Mutating a helical minibinder against a Flavobacterium receiver domain

The starting design was a 64-residue, three-helix minibinder set against a helix, neighboring strands and a loop of its target, a response regulator receiver domain-containing protein from Flavobacterium. All structures here were modeled, so every effect on binding is a prediction rather than a measurement.

Target, possibly one domain of the full protein: MNKNFIVVDDDSVNNLICRKVIKLVFPEADVLTFTNPEKALLFIKSIYTYSPGKTTIVLLDINMPILSGWDFLEEFEGFDTDVKERLKIYMLSSSTDQLDKDRANENKNVRGYIEKPLCKDSIAKIVF

Starting binder: PSIAEAIYEHIKATSGAEENGGKITPEGLAELREIIAWLKRFNEELGSPLLKKVIDELEEYANQ

Backbone model:
Amino acid sequence: MNKNFIVVDDDSVNNLICRKVIKLVFPEADVLTFTNPEKALLFIKSIYTYSPGKTTIVLLDINMPILSGWDFLEEFEGFDTDVKERLKIYMLSSSTDQLDKDRANENKNVRGYIEKPLCKDSIAKIVF
Amino acid sequence: PSIAEAIYEHIKATSGAEENGGKITPEGLAELREIIAWLKRFNEELGSPLLKKVIDELEEYANQ
């Protein structure tokens, strides 16, 4: 079974880095990237609400303009339970701020917190 | 609107179609084609008739 990833980060360079690092660990992985979190939310809602799907890992940047990673999570919370169960969200951040780590740990939809830049060790530890 | 139409229109709206006479930009088209390719691989093992229909409709938009 192929591993599925969605990366949401307004920085297109980071999206490219994430794709490359993910493919180094999982060469057959399917990776889709979004620089616009609103597009990512629409896509997830449209595709996962009305069709069965594989579990998908979402790497979600925190600091995005207009709609932050936290705003993304707020909107995602309103999605159907079976959609939310199929998307395992990991927060991405350049920050070592304990408040951000604590906030991520308190969100039931968040499975982990990864510091940028993404590295092979972080990807290898993701539980599908 | 259909799932495919919703995705297509959102790509247009967020990729500069307004400044391109209401037509999908080359950047929007590239994004659409990436999504189509991803959906095809996603659906290869799943075999969902609904996703197949969505994929086919998106391809029609990409080829117009």

The binder's second helix laid Ile35, Trp38 and Leu39 over the target's Phe43, with salt bridges on either side. Its first helix ran along the target from Glu38 to Tyr50, and its third reached the target's Ile47, Tyr50 and Ser51. Each mutant was made from, and compared with, the best design so far, called the reference.

The first mutant had phenylalanine in place of Glu45, a second-helix residue that formed a salt bridge with the target's Lys54. It was computed to be unfavorable. No reliable bound structure emerged, so one can only suggest that a bulky aromatic ring suited this polar edge poorly.

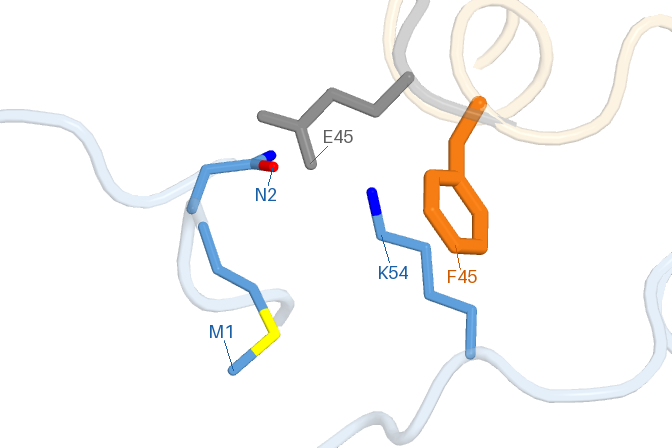
Phenylalanine (orange) in place of Glu45 (gray), with target Met1, Asn2 and Lys54 in blue. Only one of the repeated predictions is pictured each time, with dashes for its possible hydrogen bonds; the description keeps to bonds found in a majority of the models.

Next came valine in place of Glu34 and phenylalanine in place of Leu39, both on the second helix. Glu34 had paired with the target's Arg19 and touched its Leu32, while Leu39 had rested on its Phe43 and Ile47. The pair was computed to be strongly unfavorable, and the binder could not be placed with confidence. Crowding by the larger ring was plausible, but this mutant alone could not separate the two mutations.

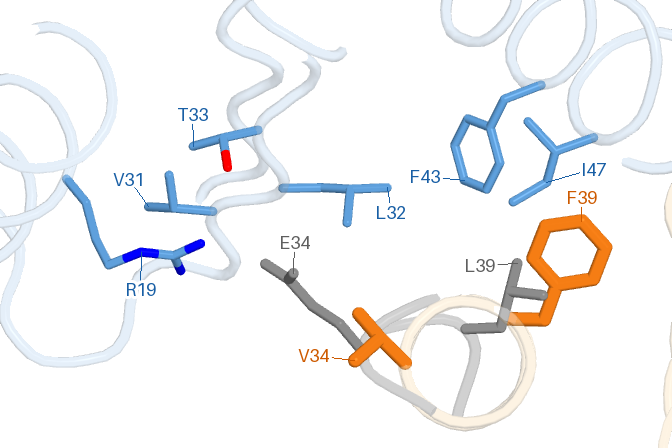
Valine in place of Glu34 and phenylalanine in place of Leu39, with target Arg19, Leu32, Phe43 and Ile47.

Aspartate in place of Ile11 altered a first-helix residue that only grazed the target's Lys39. This was computed to be unfavorable and left the binding geometry uncertain. Isoleucine may have supported the binder's own packing, where a charge would be costly.

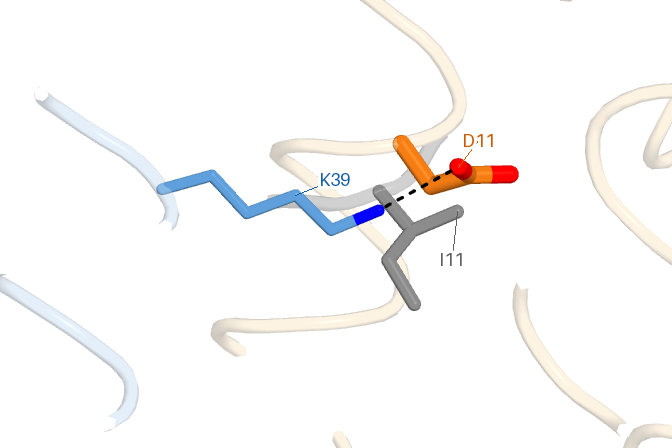
Aspartate in place of Ile11, near target Lys39.

Another mutant combined valine in place of Ile3, which lay against the target's Ser46 and Tyr50, with lysine in place of Glu34, the partner of target Arg19. Together they were computed to be unfavorable, with no dependable model of the complex. Lysine might have repelled the arginine, though the shorter valine could also have contributed.

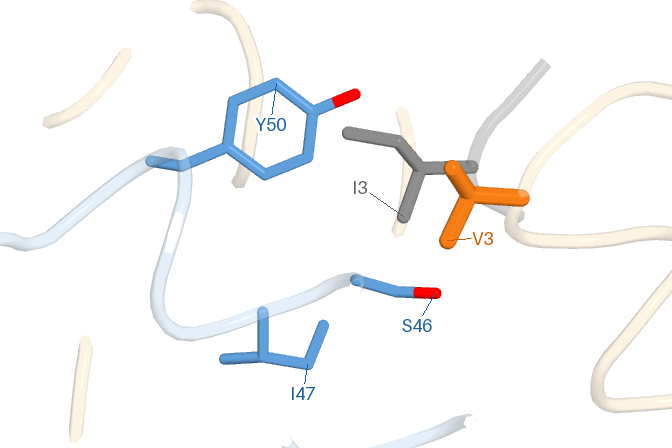
Valine in place of Ile3, with target Ser46, Ile47 and Tyr50.

Proline in place of Ile3 changed that same contact with target Ser46 and Tyr50, at the start of the first helix. It was computed to be favorable and became the reference. Pro3 still touched the tyrosine, binder Ile7 gained target Ile47, and binder Ser48 formed a hydrogen bond to the backbone of target Tyr50. Binder Ser15 lost its bond to target Lys39, and binder Leu51 left target Ser51. Proline is well tolerated in a helix's first turn, and its compact ring may have let the binder settle differently.

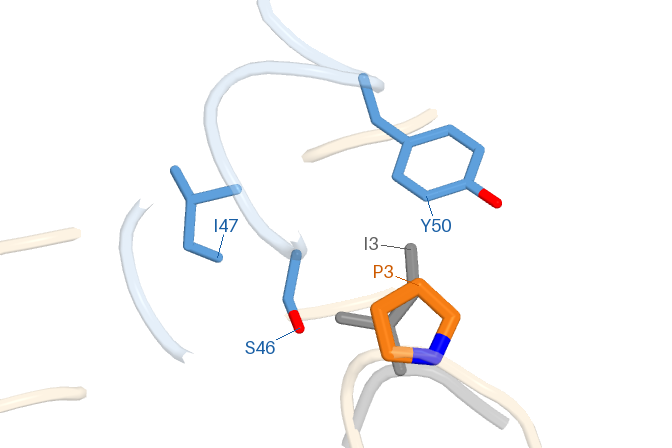
Proline in place of Ile3, with target Ser46, Ile47 and Tyr50.

Threonine in place of Ser48 modified the binder loop residue now bonded to the backbone of target Tyr50. The mutation was computed to be unfavorable. Thr48 lost the bond and merely brushed the target's Pro52, suggesting that the added methyl group kept the hydroxyl from lining up.

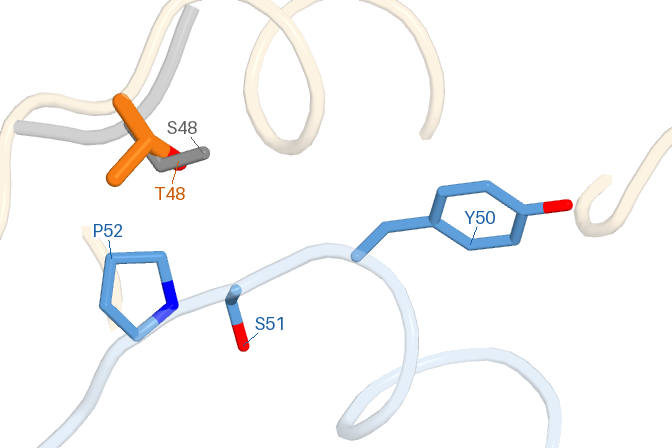
Threonine in place of Ser48, beside target Tyr50, Ser51 and Pro52.

On the second helix, glutamine in place of Glu31, which leaned on the target's Lys39 and formed a salt bridge with it, was computed to be unfavorable. Gln31 still touched the lysine and made a hydrogen bond to it. Since the two side chains have nearly the same shape, the missing negative charge was the likely cost.

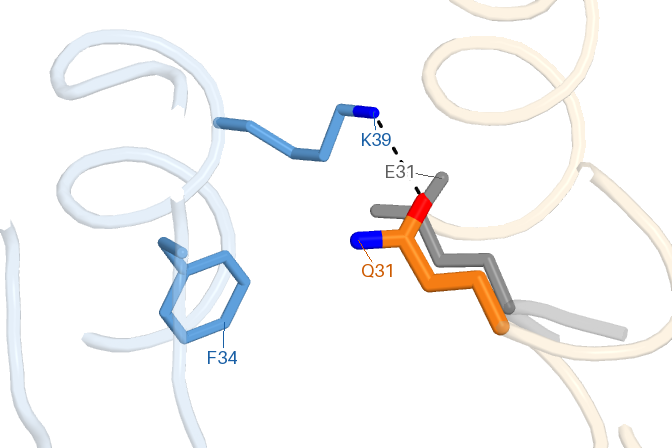
Glutamine in place of Glu31, with target Phe34 and Lys39.

Arginine in place of Glu31 reversed the charge facing target Lys39. This was computed to be strongly unfavorable. Arg31 left the lysine and bonded to the backbone of target Thr33, while binder Ile7 lost contact with target Ser46. Read alongside the glutamine result, this suggested that the site preferred an acid and fared worst with a base.

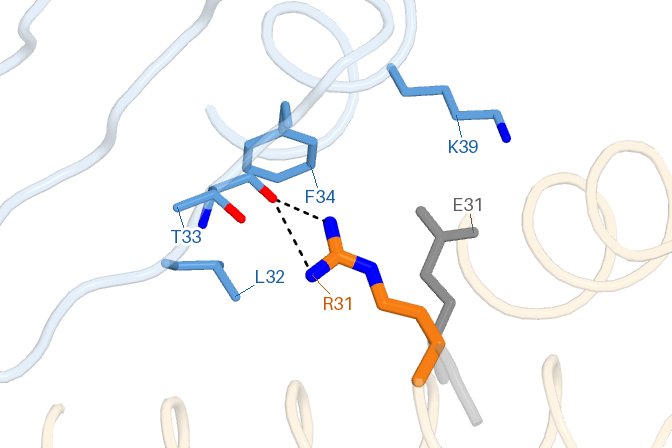
Arginine in place of Glu31, with target Thr33 and Lys39.

Glutamine in place of Phe42 was then paired with tryptophan in place of Leu51. Phe42, on the second helix, had nestled among the target's Asn4, Tyr48, Ser51 and Lys54, and Leu51, on the third, had touched its Ile47. The combination was computed to be unfavorable. Gln42 made hydrogen bonds to target Asn4 and Asp30, and Trp51 kept target Ile47 and bonded to target Ser51. However, binder Leu46 lost target Ser51 and binder Ser48 lost its backbone bond. Those losses along the target's loop may have outweighed the gains, though neither mutation could be singled out.

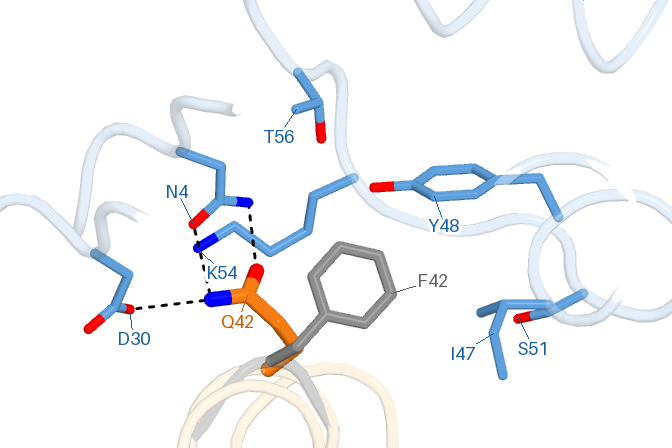
Glutamine in place of Phe42, with target Asn4, Asp30, Tyr48, Ser51 and Lys54.

Phenylalanine in place of Trp38 put a smaller ring in the middle of the second helix, where tryptophan had covered the target's Asn4, Asp30, Leu32 and Phe43. Computed to be favorable, it joined Pro3 in the reference. Phe38 touched target Val31 instead of Asn4 and kept the other partners, so it probably fitted more snugly against the target's strand.

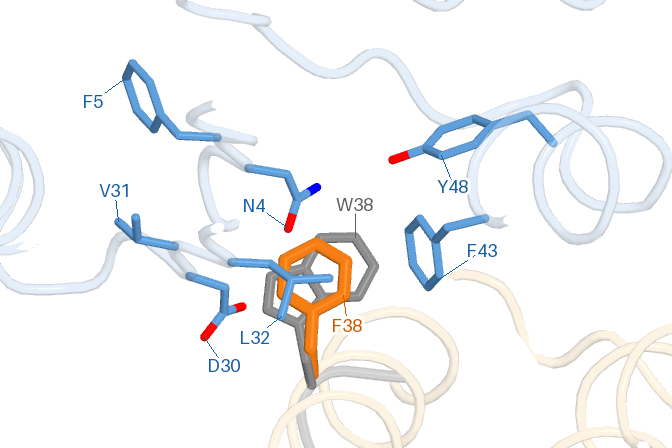
Phenylalanine in place of Trp38, with target Asn4, Asp30, Val31, Leu32 and Phe43.

With tyrosine in place of Pro3, which sat against the target's Tyr50, the next mutant was computed to be strongly unfavorable. Tyr3 touched both Ser46 and Tyr50 of the target, so the contacts did not explain the drop. Proline's compactness or rigidity may have mattered more than added surface.

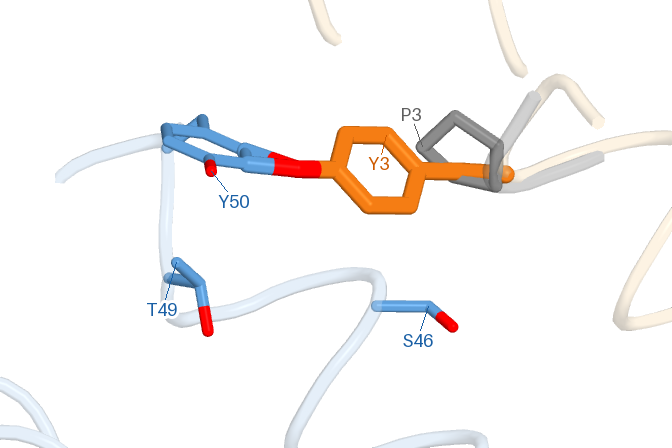
Tyrosine in place of Pro3, with target Ser46, Thr49 and Tyr50.

Leucine in place of Phe42 removed the ring lying among target Asn4, Tyr48, Ser51 and Lys54. The change was computed to be neutral, and the reference stood. Leu42 retained only the lysine contact, but binder Leu51 and Val54 both reached target Tyr50, which perhaps compensated.

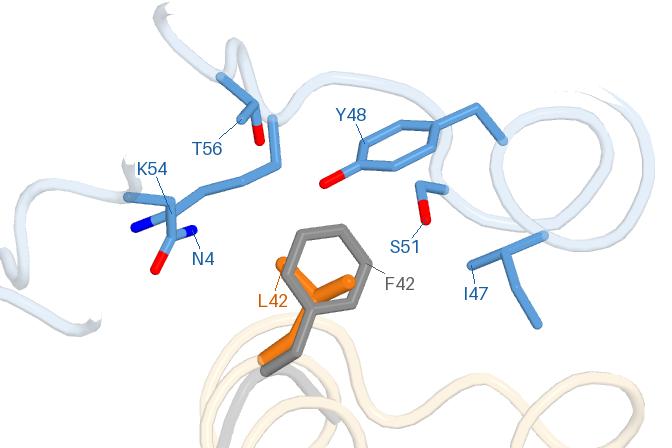
Leucine in place of Phe42, with target Asn4, Tyr48, Ser51 and Lys54.

Glutamine in place of Glu34, the salt-bridge partner of target Arg19, came together with valine in place of Leu39, which lay on target Phe43 and Ile47. This pair was computed to be neutral and was not kept. Gln34 only skimmed target Arg19 and Leu32, while Val39 held both hydrophobic contacts. Binder Phe42 also gained target Ile47, and binder Leu51 gained target Tyr50. Either the salt bridge contributed little or the new packing offset its loss.

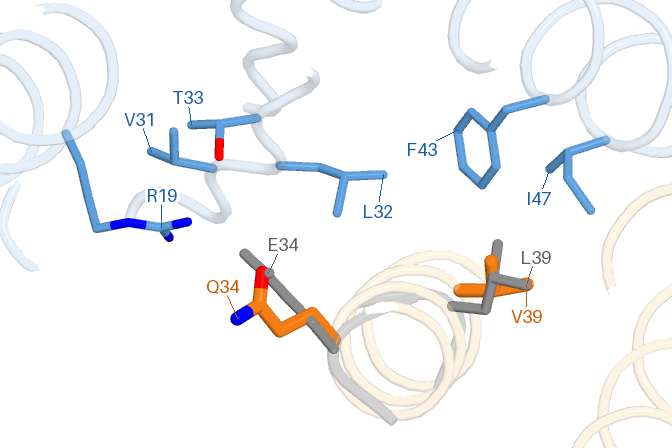
Glutamine in place of Glu34 and valine in place of Leu39, with target Arg19, Leu32, Phe43 and Ile47.

Alanine in place of Glu45 trimmed a side chain that by now touched the target's Met1, bonded to its Asn2 backbone and paired with its Lys54. It was computed to be neutral, leaving the reference unchanged. Ala45 made only glancing contact with the lysine. These probably exposed interactions seemed dispensable, so the earlier phenylalanine more likely suffered from its bulk than from losing the charge.

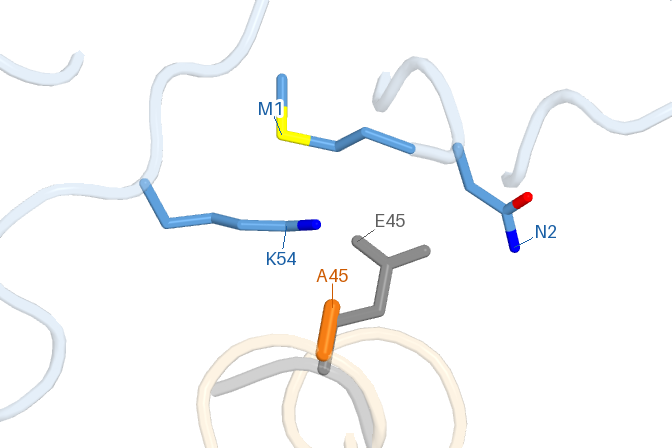
Alanine in place of Glu45, with target Met1, Asn2 and Lys54.

Proline in place of Ile7 changed a first-helix residue resting on the target's Ser46 and Ile47. The result was computed to be strongly unfavorable. Pro7 met target Tyr50 instead, binder His10 reached target Ser46, and binder Ile11 reached target Phe43. Meanwhile target Lys39 lost its packing with binder His10 and Glu31 and its hydrogen bond with binder Thr14. Beyond the first turn, proline interrupts helical hydrogen bonding, so it probably distorted or shifted the helix.

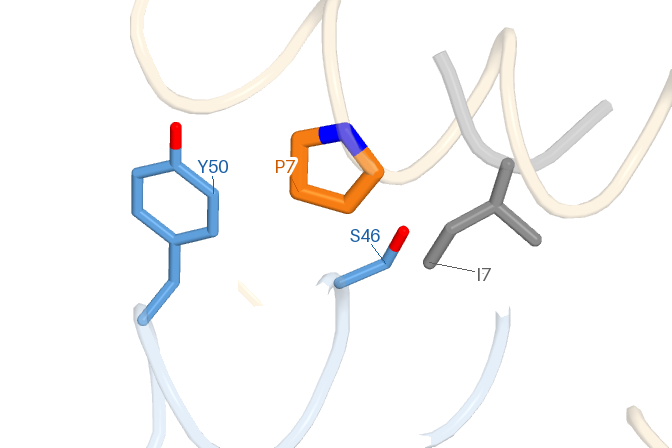
Proline in place of Ile7, with the old binder overlaid on the new pose near target Ser46 and Tyr50.

Arginine in place of Phe42 was combined with aspartate in place of Glu45. The ring had contacted target Asn4, Tyr48, Ser51 and Lys54, and the glutamate target Met1, Asn2 and Lys54. This mutant was computed to be favorable, and both mutations entered the reference. Arg42 lay along target Tyr48 and Lys54, with hydrogen bonds to the target's Asn4, Ser51 and Thr56 and to its backbone at Ser51 and Lys54. Asp45 preserved the glutamate's interactions. Arginine's long stem and polar tip plausibly suited this pocket, but neither mutation was tested alone.

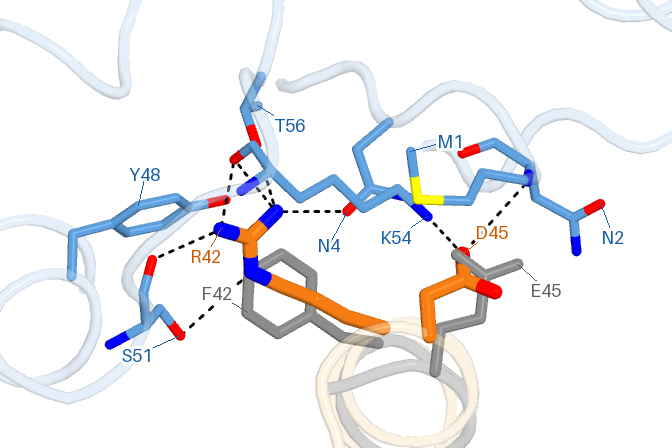
Arginine in place of Phe42 and aspartate in place of Glu45, with target Asn2, Asn4, Ser51, Lys54 and Thr56.

Valine in place of Glu34, now by itself, replaced the side chain contacting target Arg19 and Leu32. It was computed to be neutral and was not carried forward. Val34 lost the salt bridge and scarcely reached the leucine, implying that the bridge mattered little. That pointed to binder Phe39 as the likelier problem in the earlier pair, although the reference had since changed.

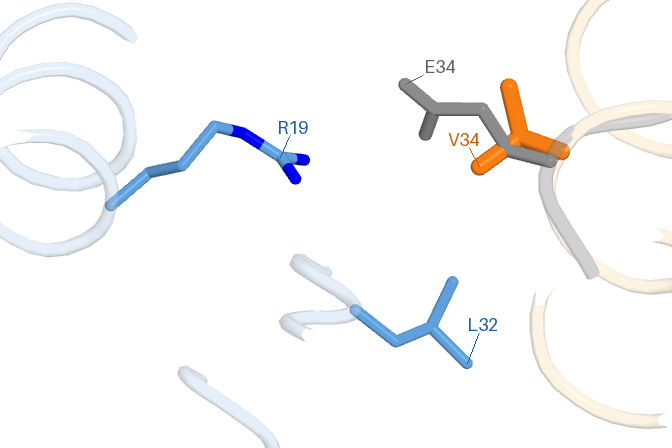
Valine in place of Glu34, with target Arg19 and Leu32.

On the third helix, isoleucine in place of Val54, which touched the target's Tyr50, was computed to be neutral and was not adopted. Ile54 kept that contact, while binder Leu46 lost target Ser51 and binder Ser48 lost its bond to target Tyr50. The contacts did not show why these losses were tolerated.

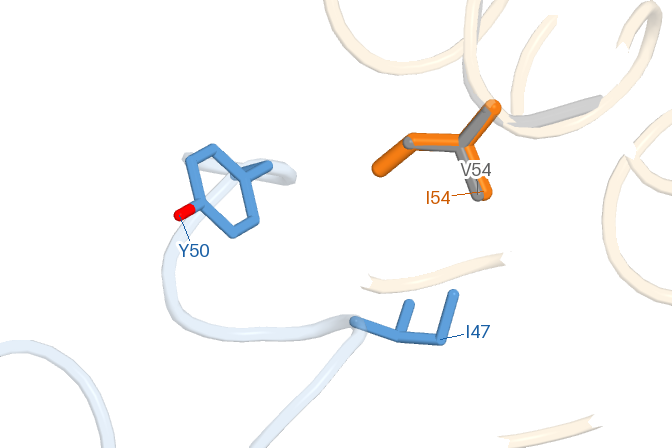
Isoleucine in place of Val54, with target Ile47 and Tyr50.

The best design overall carried proline in place of Ile3, phenylalanine in place of Trp38, arginine in place of Phe42 and aspartate in place of Glu45. It was computed to be far more favorable than the start, with a confidently predicted interface.

Final binder: PSPAEAIYEHIKATSGAEENGGKITPEGLAELREIIAFLKRRNEDLGSPLLKKVIDELEEYANQ

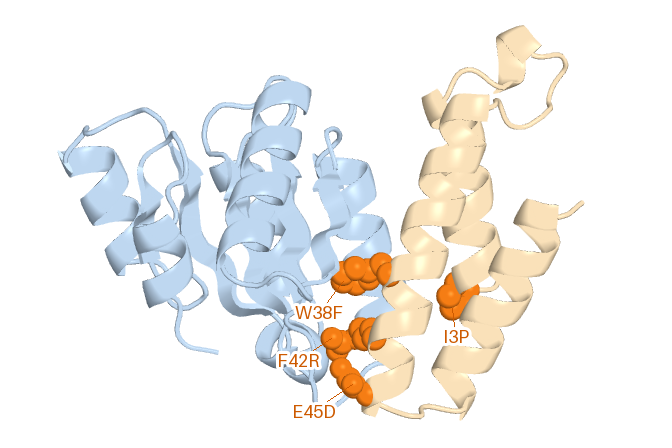
The final complex, with the target pale blue, the binder pale orange and the mutated side chains as orange spheres.

For this target, the predictions favored a hydrophobic center of binder Ile35, Phe38 and Leu39 over target Leu32, Phe43 and Ile47, with phenylalanine preferred to tryptophan at 38 and probably an aliphatic residue at 39. Around it, they favored an acid at binder position 31 facing target Lys39, proline at 3 and serine at 48 beside target Tyr50, and arginine at 42 together with aspartate at 45 near target Asn4, Ser51 and Lys54. Binder positions 34 and 54 allowed some variation. The predictions argued against removing or reversing the charge at 31, placing bulky aromatics at 3 or 45, putting aspartate at 11 or threonine at 48, and introducing proline within the first helix at 7.